The target was the tRNA-binding domain of the phenylalanine--tRNA ligase beta subunit from Streptococcus pyogenes serotype M3.

Target sequence: AEGLSKLVVGHVLSCEDVPETHLHLCQVDTGDETPRQIVCGAPNVKAGIKVIVAVPGARIADNYKIKKGKIRGMESLGMICSLQELGLSDSIIPKEFSDGIQILPDEAVPGDAIF

Starting antibody Fv, numbered sequentially along each chain: VH: EVQLVESGGGLVQPGGSLRLSCAASGFYFDTRWMNWVRQAPGKGLEWVGEIKKKRDGYTTHYAESVKGRFTISRDDSKNSLYLQMNSLKTEDTAVYYCARGIILGSGPSGSPLGFDPWGQGTTVTVSS VL: DIVMTQTPLSLSVTPGQPASISCKSSQSLVNDFGINVLNWVLQKPGQSPQRLIYEASNRASGVPDRFSGSGSGTDFTLKISRVEAEDVGVYYCMQSYGLRTFGQGTKLEIK

Backbone model:
């Protein structure tokens, strides 16, 4: 996970389907004054889980820089990440987390730094 | 180490058939989209087709130039990608590469981020 | 099919000098998420192709910062600020907006 920055614990407060798409519109507590809206395409995102959030300005694997975006008029203020997207090798990723976002233990604290 | 190794190329007459294989190692093959790309002698790259991953239902798509003649398949238990080529034509003569698709599947884009890695290629010659 | 047109098809550059390659698509490559789905690929002599740039302007891991991509919509540019001998090869743009289509390639040679 070398070169990663601005990754924090998030708590998914709500998660709504976006009609006619595979996307989910999520409100995520990242330890800031107000929740972040994040659009997520992962099949396993749902309300109530703890996740890894790359906020705008973060870099994830492959030198990918996270930016604010709009999707169908909906602002997205970060990315909910899988372990592969963070650059972890499949050799150390458990198979159960190999195809979707990483779900953290319930005791993870929103806003805490990741890595 | 992530590797892709193609095999099965050779000389075949027009109208013939040939099956190419691509052996993958070093990554969870069943979670990745896979592609075939070819390069005719002295020519540029031409995308041949893709096969999506298990969770996407193994959906396939083909370039118009090969549609109906080529079939892409995969066997995730063997970490293998295949290209069945039927009704071969002289213009199918090329080096054939397999390539792993990179997608940012958790993010809002969901878009392909190109191919990495590519195999070393296997040569198919279609000649009388 | 989306047609990708590269110019020039060949260029010869003195080491240390800049190079610029244009790629134009027959339609906009901006997807529903506002992303330009355009990639740049390099094939060095005798080698398999390798990824250089994705999403028009993002360098793949390990690509030197003398390479930069720019553009939006239908017009895209790859620039090499100071060409080095190891940069020789054929450069392709590739759209991934609707399936995949490569440009014709641009052969870069050292003078």
């Amino acid at each position: 996970a070398e070169g990663l920055s601005k990754l924090v614990v998030g708590h998914v407060l709500s998660c709504e389907d976006v009609p006619e798409t595979h996307l989910h519109l999520c409100q995520v507590d990242t330890g800031d004054e107000t929740p972040r809206q994040i659009v997520c395409g992962a099949p396993n995102v749902k309300a109530g889980i703890k996740v890894i959030v790359a906020v705008p300005g973060a870099r994830i694997a492959d030198n990918y820089k996270i930016k604010k975006g709009k999707i169908r008029g909906m602002e997205s203020l970060g990315m909910i990440c899988s372990l592969q997207e963070l650059g972890l090798s499949d050799s150390i990723i458990p198979k159960e987390f190999s195809d979707g976002i990483q779900i953290l233990p319930d005791e993870a604290v929103p806003g805490d730094a990741i890595f | 180490e992530v590797q892709l190794v193609e095999s099965g190329g050779g000389l075949v007459q027009p109208g013939g058939s040939l099956r190419l294989s691509c052996a993958a190692s070093g990554f969870y093959f069943d979670t990745r989209w896979m592609n075939w790309v070819r390069q005719a002698p002295g020519k540029g790259l031409e995308w041949v087709g893709e096969i999506k991953k298990k969770r996407d239902g193994y959906t396939t798509h083909y370039a118009e130039s090969v549609k109906g003649r080529f079939t892409i398949s995969r066997d995730d238990s063997k970490n293998s990608l295949y290209l069945q080529m039927n009704s071969l034509k002289t213009e199918d003569t090329a080096v054939y590469y397999c390539a792993r698709g990179i997608i940012l599947g958790s993010g809002p884009s969901g878009s392909p981020l190109g191919f990495d890695p590519w195999g070393q290629g296997t040569t198919v010659t279609v000649s009388s | 099919d989306i047609v990708m047109t590269q110019t020039p098809l060949s260029l010869s550059v003195t080491p240390g000098q800049p190079a610029s390659i244009s790629c134009k698509s027959s339609q906009s490559l901006v997807n529903d998420f506002g992303i330009n789905v355009l990639n740049w690929v390099l094939q060095k002599p005798g080698q398999s192709p390798q990824r250089l740039i994705y999403e028009a302007s993002n360098r793949a891991s390990g690509v030197p910062d003398r390479f930069s991509g720019s553009g939006s919509g239908t017009d895209f540019t790859l620039k090499i600020s100071r060409v080095e001998a190891e940069d020789v090869g054929v450069y392709y743009c590739m759209q991934s907006y609707g399936l995949r289509t490569f440009g014709q390639g641009t052969k870069l040679e050292i003078k």

All structures and binding effects described here were computed, not measured.

## Mutant 1: CDR-H1

Heavy-chain F27→L + T31→I + R32→S was strongly disfavored by the calculation relative to its parent, the starting design. In the parent, heavy-chain R32 formed a salt bridge with target D90, T31 lay against target S98 and D99, and F27 only grazed D90. Serine could not have kept that charge pair, but the mutant was not placed reliably on the target, and no single mutation could be blamed.

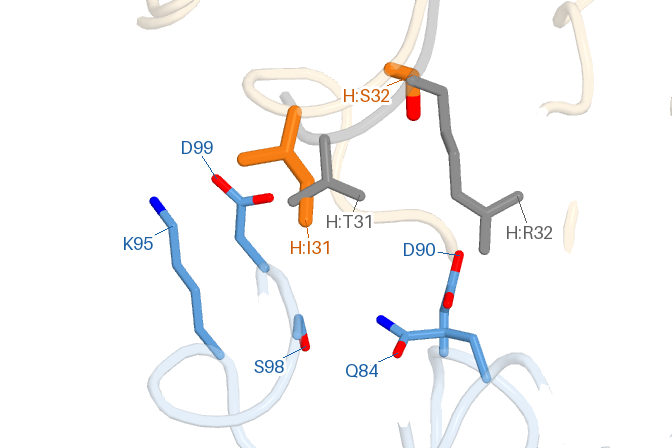
Heavy-chain T31→I + R32→S, with old side chains in gray, new ones in orange, and target residues including D90, S98 and D99 in blue. The close-ups each come from a single predicted structure, whose polar contacts are dashed; a bond that most other predictions lack is treated as absent in the text.

## Mutant 2: CDR-H1

A large predicted loss followed heavy-chain Y28→A + D30→E + T31→I. The parent's Y28 hydrogen-bonded to target D90 and I93 and rested against D90, K95 and S98, while its D30 paired with target K95. No dependable binding mode emerged for the mutant. Glutamate preserved the negative charge, so removal of the tyrosine ring was a likelier cause, although the isoleucine may also have contributed.

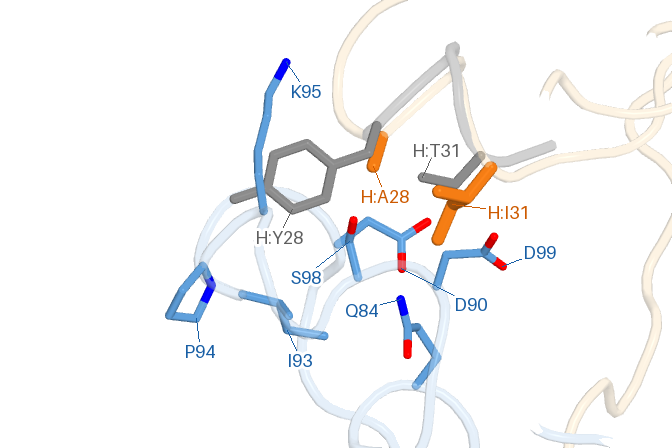
Heavy-chain Y28→A + T31→I beside target D90, I93, K95, S98 and D99.

## Mutant 3: CDR-H1

Heavy-chain F27→H alone ranked far lower than the parent. The phenylalanine had made only glancing contact with target D90, yet its replacement left the binding geometry uncertain. Direct contacts did not explain this. The hydrophobic ring may have supported the shape of CDR-H1 in a way the more polar histidine could not.

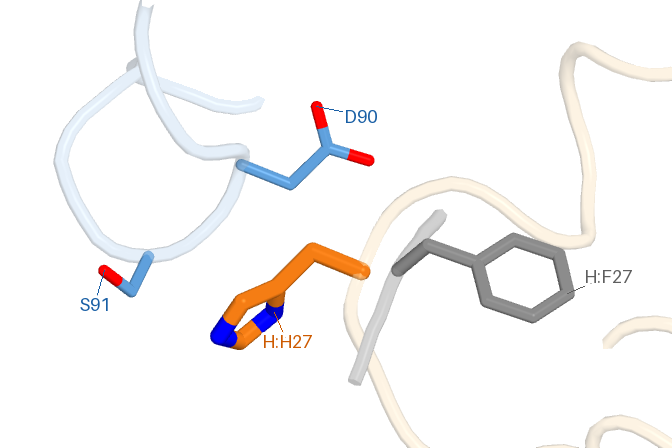
Heavy-chain F27→H, superimposed on the parent's pose, with target D90 and S91.

## Mutant 4: CDR-H3

Heavy-chain G105→E was predicted to stabilize the complex, and this mutant became the parent. The position kept its backbone hydrogen bond to target E85, and heavy-chain Y28 gained a hydrogen bond to the backbone of target K95. However, the new carboxylate sat near target D99, where like charges should repel, so the local contacts did not account for the gain. Replacing glycine may have usefully restricted the loop's flexibility.

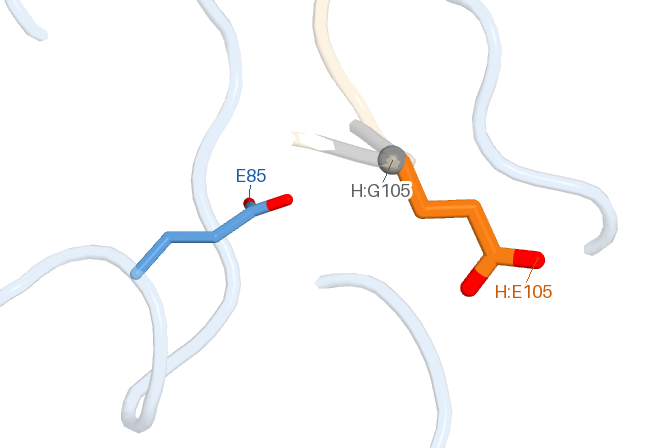
Heavy-chain G105→E next to target E85.

## Mutant 5: CDR-H3 and CDR-L1

Heavy-chain I102→H + G110→R, together with light-chain D32→E, was predicted to be neutral and was not kept. Heavy-chain position 102 had no persistent target contact with either side chain, whereas the new R110 reached target H22. The light-chain salt bridge to target R72 dwindled to a marginal contact, and heavy-chain R32 lost its bridge to target D90. Added packing and lost charge pairs may have offset each other.

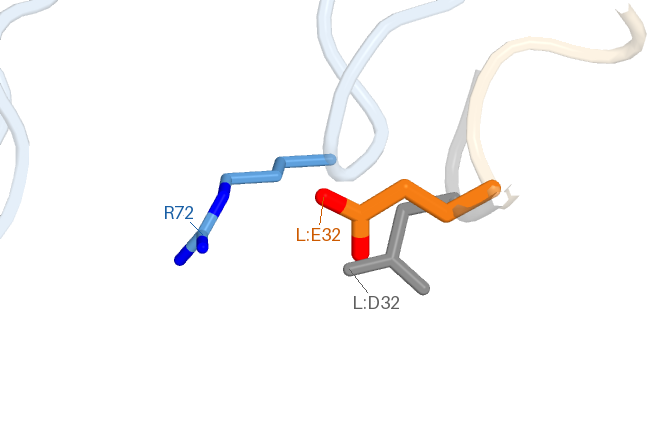
Light-chain D32→E with target R72.

## Mutant 6: CDR-H1 and CDR-H3

The calculation heavily disfavored heavy-chain F27→H + Y28→K + P108→Q. The parent's Y28 had engaged the target loop around D90 and K95, and its P108 had nestled against hydrophobic target V39 and I71, an unpromising environment for glutamine's amide. The model was too uncertain to reveal new contacts. Because F27→H had already caused a large predicted loss alone, little could be learned about the other two mutations.

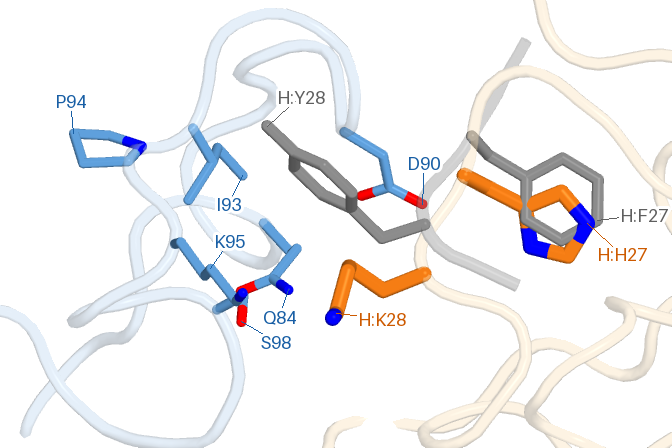
Heavy-chain F27→H + Y28→K near target D90, I93, K95 and S98.

## Mutant 7: CDR-H3

Heavy-chain G101→S + P112→V + L113→R ranked higher, and all three mutations were carried forward. Positions 101 and 112 made no lasting target contact before or after. Where leucine had only brushed target Y64, R113 packed against it, plausibly because arginine's long chain and flat guanidinium group suit an aromatic ring.

Elsewhere, light-chain R59 gained a backbone hydrogen bond to target N63, light-chain E55 lost its contacts with Y64, and heavy-chain P108 no longer packed against target V39. The arginine offered the most direct explanation, but the other two mutations could have helped by reshaping the loop.

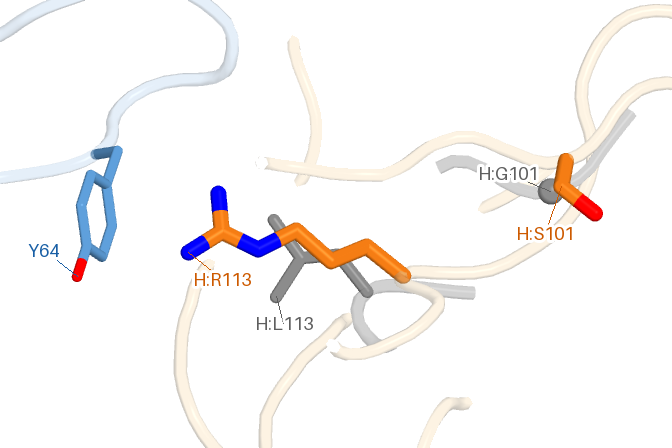
Heavy-chain G101→S + L113→R with target Y64.

## Mutant 8: CDR-H3

Heavy-chain G107→A left the ranking essentially unchanged, so the parent was retained. Glycine had skimmed target G41, M79 and E85. Alanine settled against M79, and neighboring heavy-chain P108 regained its packing with target V39. There appeared to be room for a methyl group, but the extra nonpolar contact brought no clear predicted benefit.

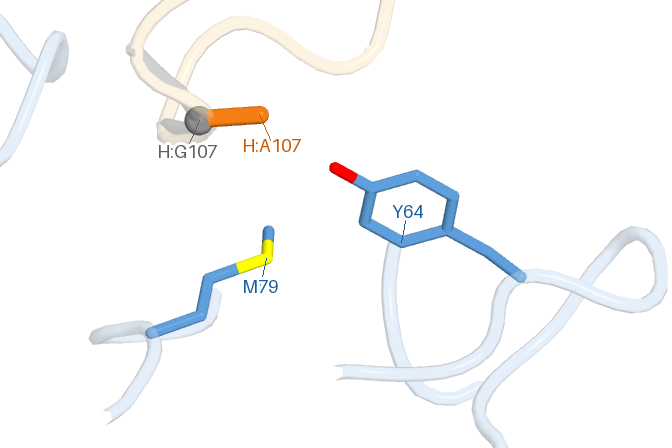
Heavy-chain G107→A beside target Y64 and M79.

## Mutant 9: CDR-L1

On its own, light-chain D32→E was predicted to be neutral and was not adopted. Both acids formed a salt bridge with target R72, suggesting that this flexible partner could accommodate either length. The loss of that bridge in mutant 5 was therefore not an inevitable result of glutamate.

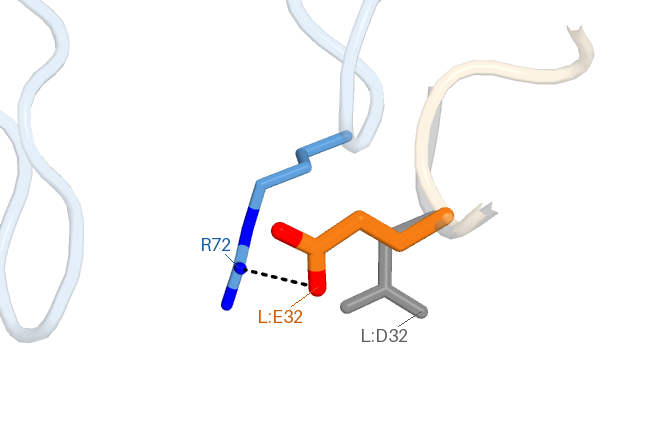
Light-chain D32→E alongside target R72.

## Mutant 10: CDR-H1, CDR-L1 and CDR-L2

Combining heavy-chain Y28→T with light-chain F33→D + R59→Y was predicted to destabilize the complex severely. Of the tyrosine's network, heavy-chain T28 retained only packing against target S98. Light-chain D33 exchanged hydrophobic contact with target L23 and I71 for a salt bridge to R72. Light-chain Y59 kept the backbone hydrogen bond to target N63 and added packing there.

Other polar contacts appeared, including a salt bridge from heavy-chain R100 to target D90. These apparently could not compensate for removing the aromatic side chains at heavy-chain 28 and light-chain 33, although the individual costs were not separated.

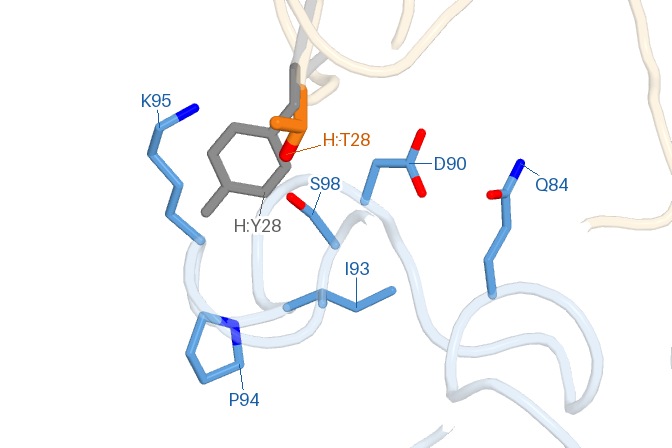
Heavy-chain Y28→T with target D90, I93, K95 and S98.

## Mutant 11: CDR-H3

Heavy-chain I102→V + E105→T + P108→V produced a predicted gain and became the new parent. Position 102 remained at the fringe of target D62. T105 removed the negative charge beside target D99 and packed against that residue instead. It also kept the backbone hydrogen bond to target E85 and added hydrogen bonds to S82 and Q84, as suited a small hydroxyl side chain at a polar site.

Heavy-chain V108 extended the proline's contact with target I71 to L23, V39 and C40. Its backbone, which unlike proline's carried an amide hydrogen, bonded to target H22, as did that of heavy-chain G107. Heavy-chain K53 gained packing against target D99, while heavy-chain L104 lost its packing with target Y64. Both T105 and V108 were plausible contributors, but neither was tested alone.

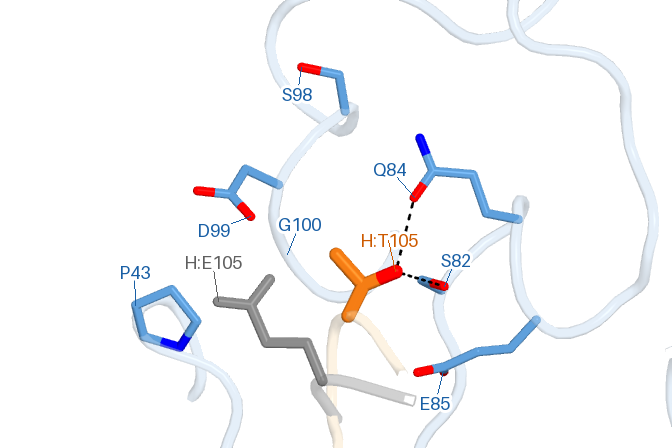
Heavy-chain E105→T among target S82, Q84, E85 and D99.

## Mutant 12: CDR-H1

Heavy-chain F27→N was predicted to be highly deleterious. The asparagine made a backbone hydrogen bond to target K95, but adjacent heavy-chain Y28 lost its own to target D90. Together with the histidine result, this suggested that phenylalanine mattered mainly for positioning the loop, a role neither polar replacement filled.

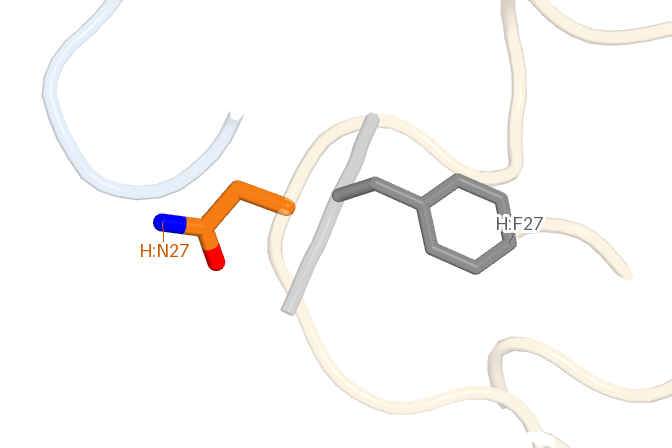
Heavy-chain F27→N, with the parent superimposed on the new pose and no target residue near enough to be drawn.

## Mutant 13: CDR-H1

The heavy-chain mutant F27→Y + Y28→Q + R32→T ranked far below the parent. It removed both the ring that lay along target D90, I93, K95 and S98 and the positive charge paired with D90. Its orientation on the target could not be established. With those accompanying changes, the result did not show whether heavy-chain position 27 could tolerate tyrosine.

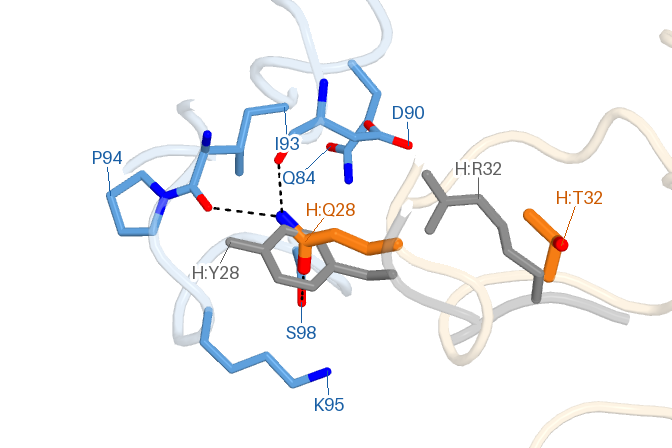
Heavy-chain Y28→Q + R32→T near target D90, I93, K95 and S98.

## Mutant 14: CDR-H1 and CDR-L2

Heavy-chain Y28→L + R32→I with light-chain R59→I gave a large predicted loss. Heavy-chain L28 still touched target D90 but made none of the tyrosine's hydrogen bonds, and I32 lost the salt bridge without finding another partner. Light-chain I59 preserved the backbone bond to target N63, although light-chain A60 lost its bond to that residue and heavy-chain K53 lost its packing against target D99. The likeliest reading was that aliphatic side chains could not satisfy the carboxylate and backbone groups around D90.

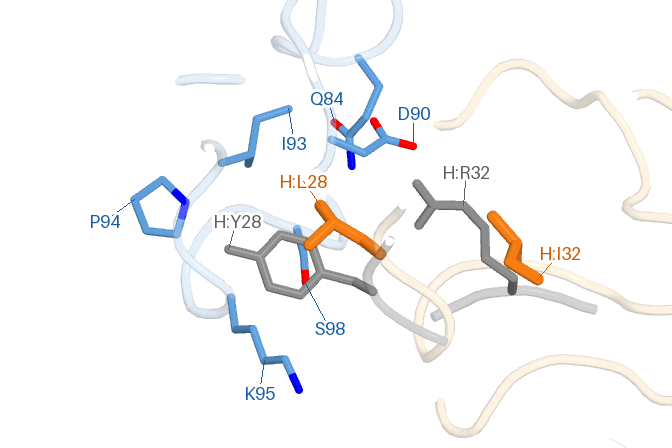
Heavy-chain Y28→L + R32→I beside target D90, I93, K95 and S98.

## Mutant 15: CDR-H3 and CDR-L3

Heavy-chain T105→G + S106→G with light-chain Y97→L was strongly disfavored by the calculation. Heavy-chain G105 lost the hydrogen bonds to target S82, Q84 and E85, along with the packing against D99. Heavy-chain S106 had bonded to target E85 and the backbones of G41 and I80, whereas glycine kept only its backbone bond to E85. Hydrogen bonds to target H22 and N63 also disappeared elsewhere. Light-chain position 97 had no consistent target contact in either form, so the missing hydroxyls and a looser CDR-H3 were the more probable causes.

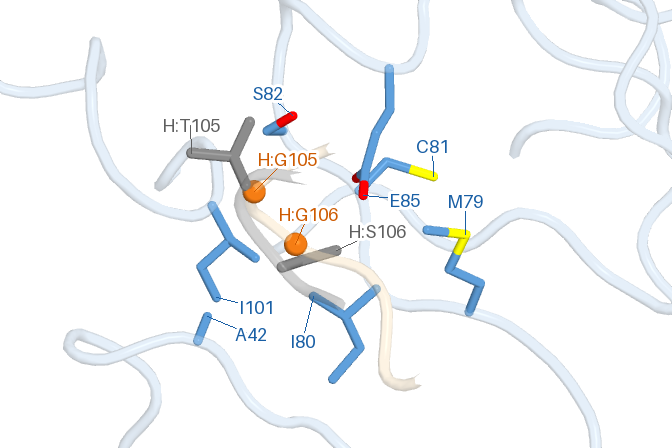
Heavy-chain T105→G + S106→G with target A42, I80, S82 and E85.

## The resulting design

Mutant 11 was the best design overall and ranked far higher than the start. It carried heavy-chain G101→S + I102→V + G105→T + P108→V + P112→V + L113→R, all in CDR-H3, and its interface was predicted with confidence.

Final sequence: VH: EVQLVESGGGLVQPGGSLRLSCAASGFYFDTRWMNWVRQAPGKGLEWVGEIKKKRDGYTTHYAESVKGRFTISRDDSKNSLYLQMNSLKTEDTAVYYCARSVILTSGVSGSVRGFDPWGQGTTVTVSS VL: DIVMTQTPLSLSVTPGQPASISCKSSQSLVNDFGINVLNWVLQKPGQSPQRLIYEASNRASGVPDRFSGSGSGTDFTLKISRVEAEDVGVYYCMQSYGLRTFGQGTKLEIK

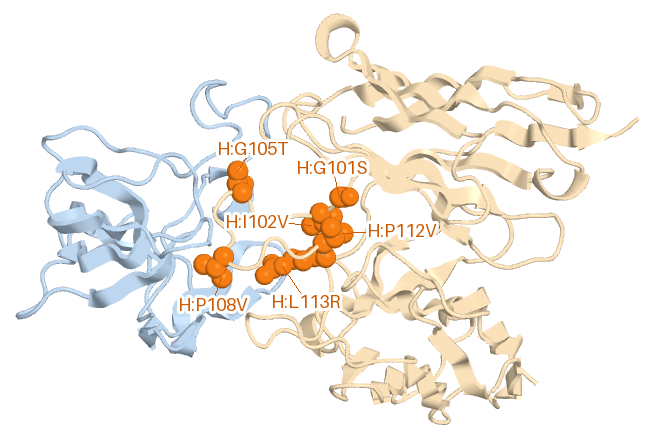
The whole final complex, with the target in pale blue, the binder in pale orange and side chains that differ from the start as orange spheres.

In CDR-H3, the predictions favored small hydroxyl residues at heavy-chain 105 and 106 against target S82, Q84 and E85. They also favored designs with valine at heavy-chain 108, on the hydrophobic patch of target L23, V39 and I71, and arginine at heavy-chain 113, against target Y64. These preferences came from combined mutations.

The favored designs retained heavy-chain F27 as a likely loop support and Y28 for aromatic packing and hydrogen bonds. They kept complementary charges, with heavy-chain D30 facing target K95, heavy-chain R32 facing target D90, heavy-chain K53 and R55 facing target D99, and light-chain R51 facing target D62. Light-chain F33 covered target L23 and I71, while the CDR-L2 backbone held target D62 and N63.

The predictions argued against histidine or asparagine at heavy-chain 27, against paired glycines at 105 and 106, and against trading aromatic packing for extra salt bridges. Every mutant that altered heavy-chain F27 or Y28 suffered a large predicted loss.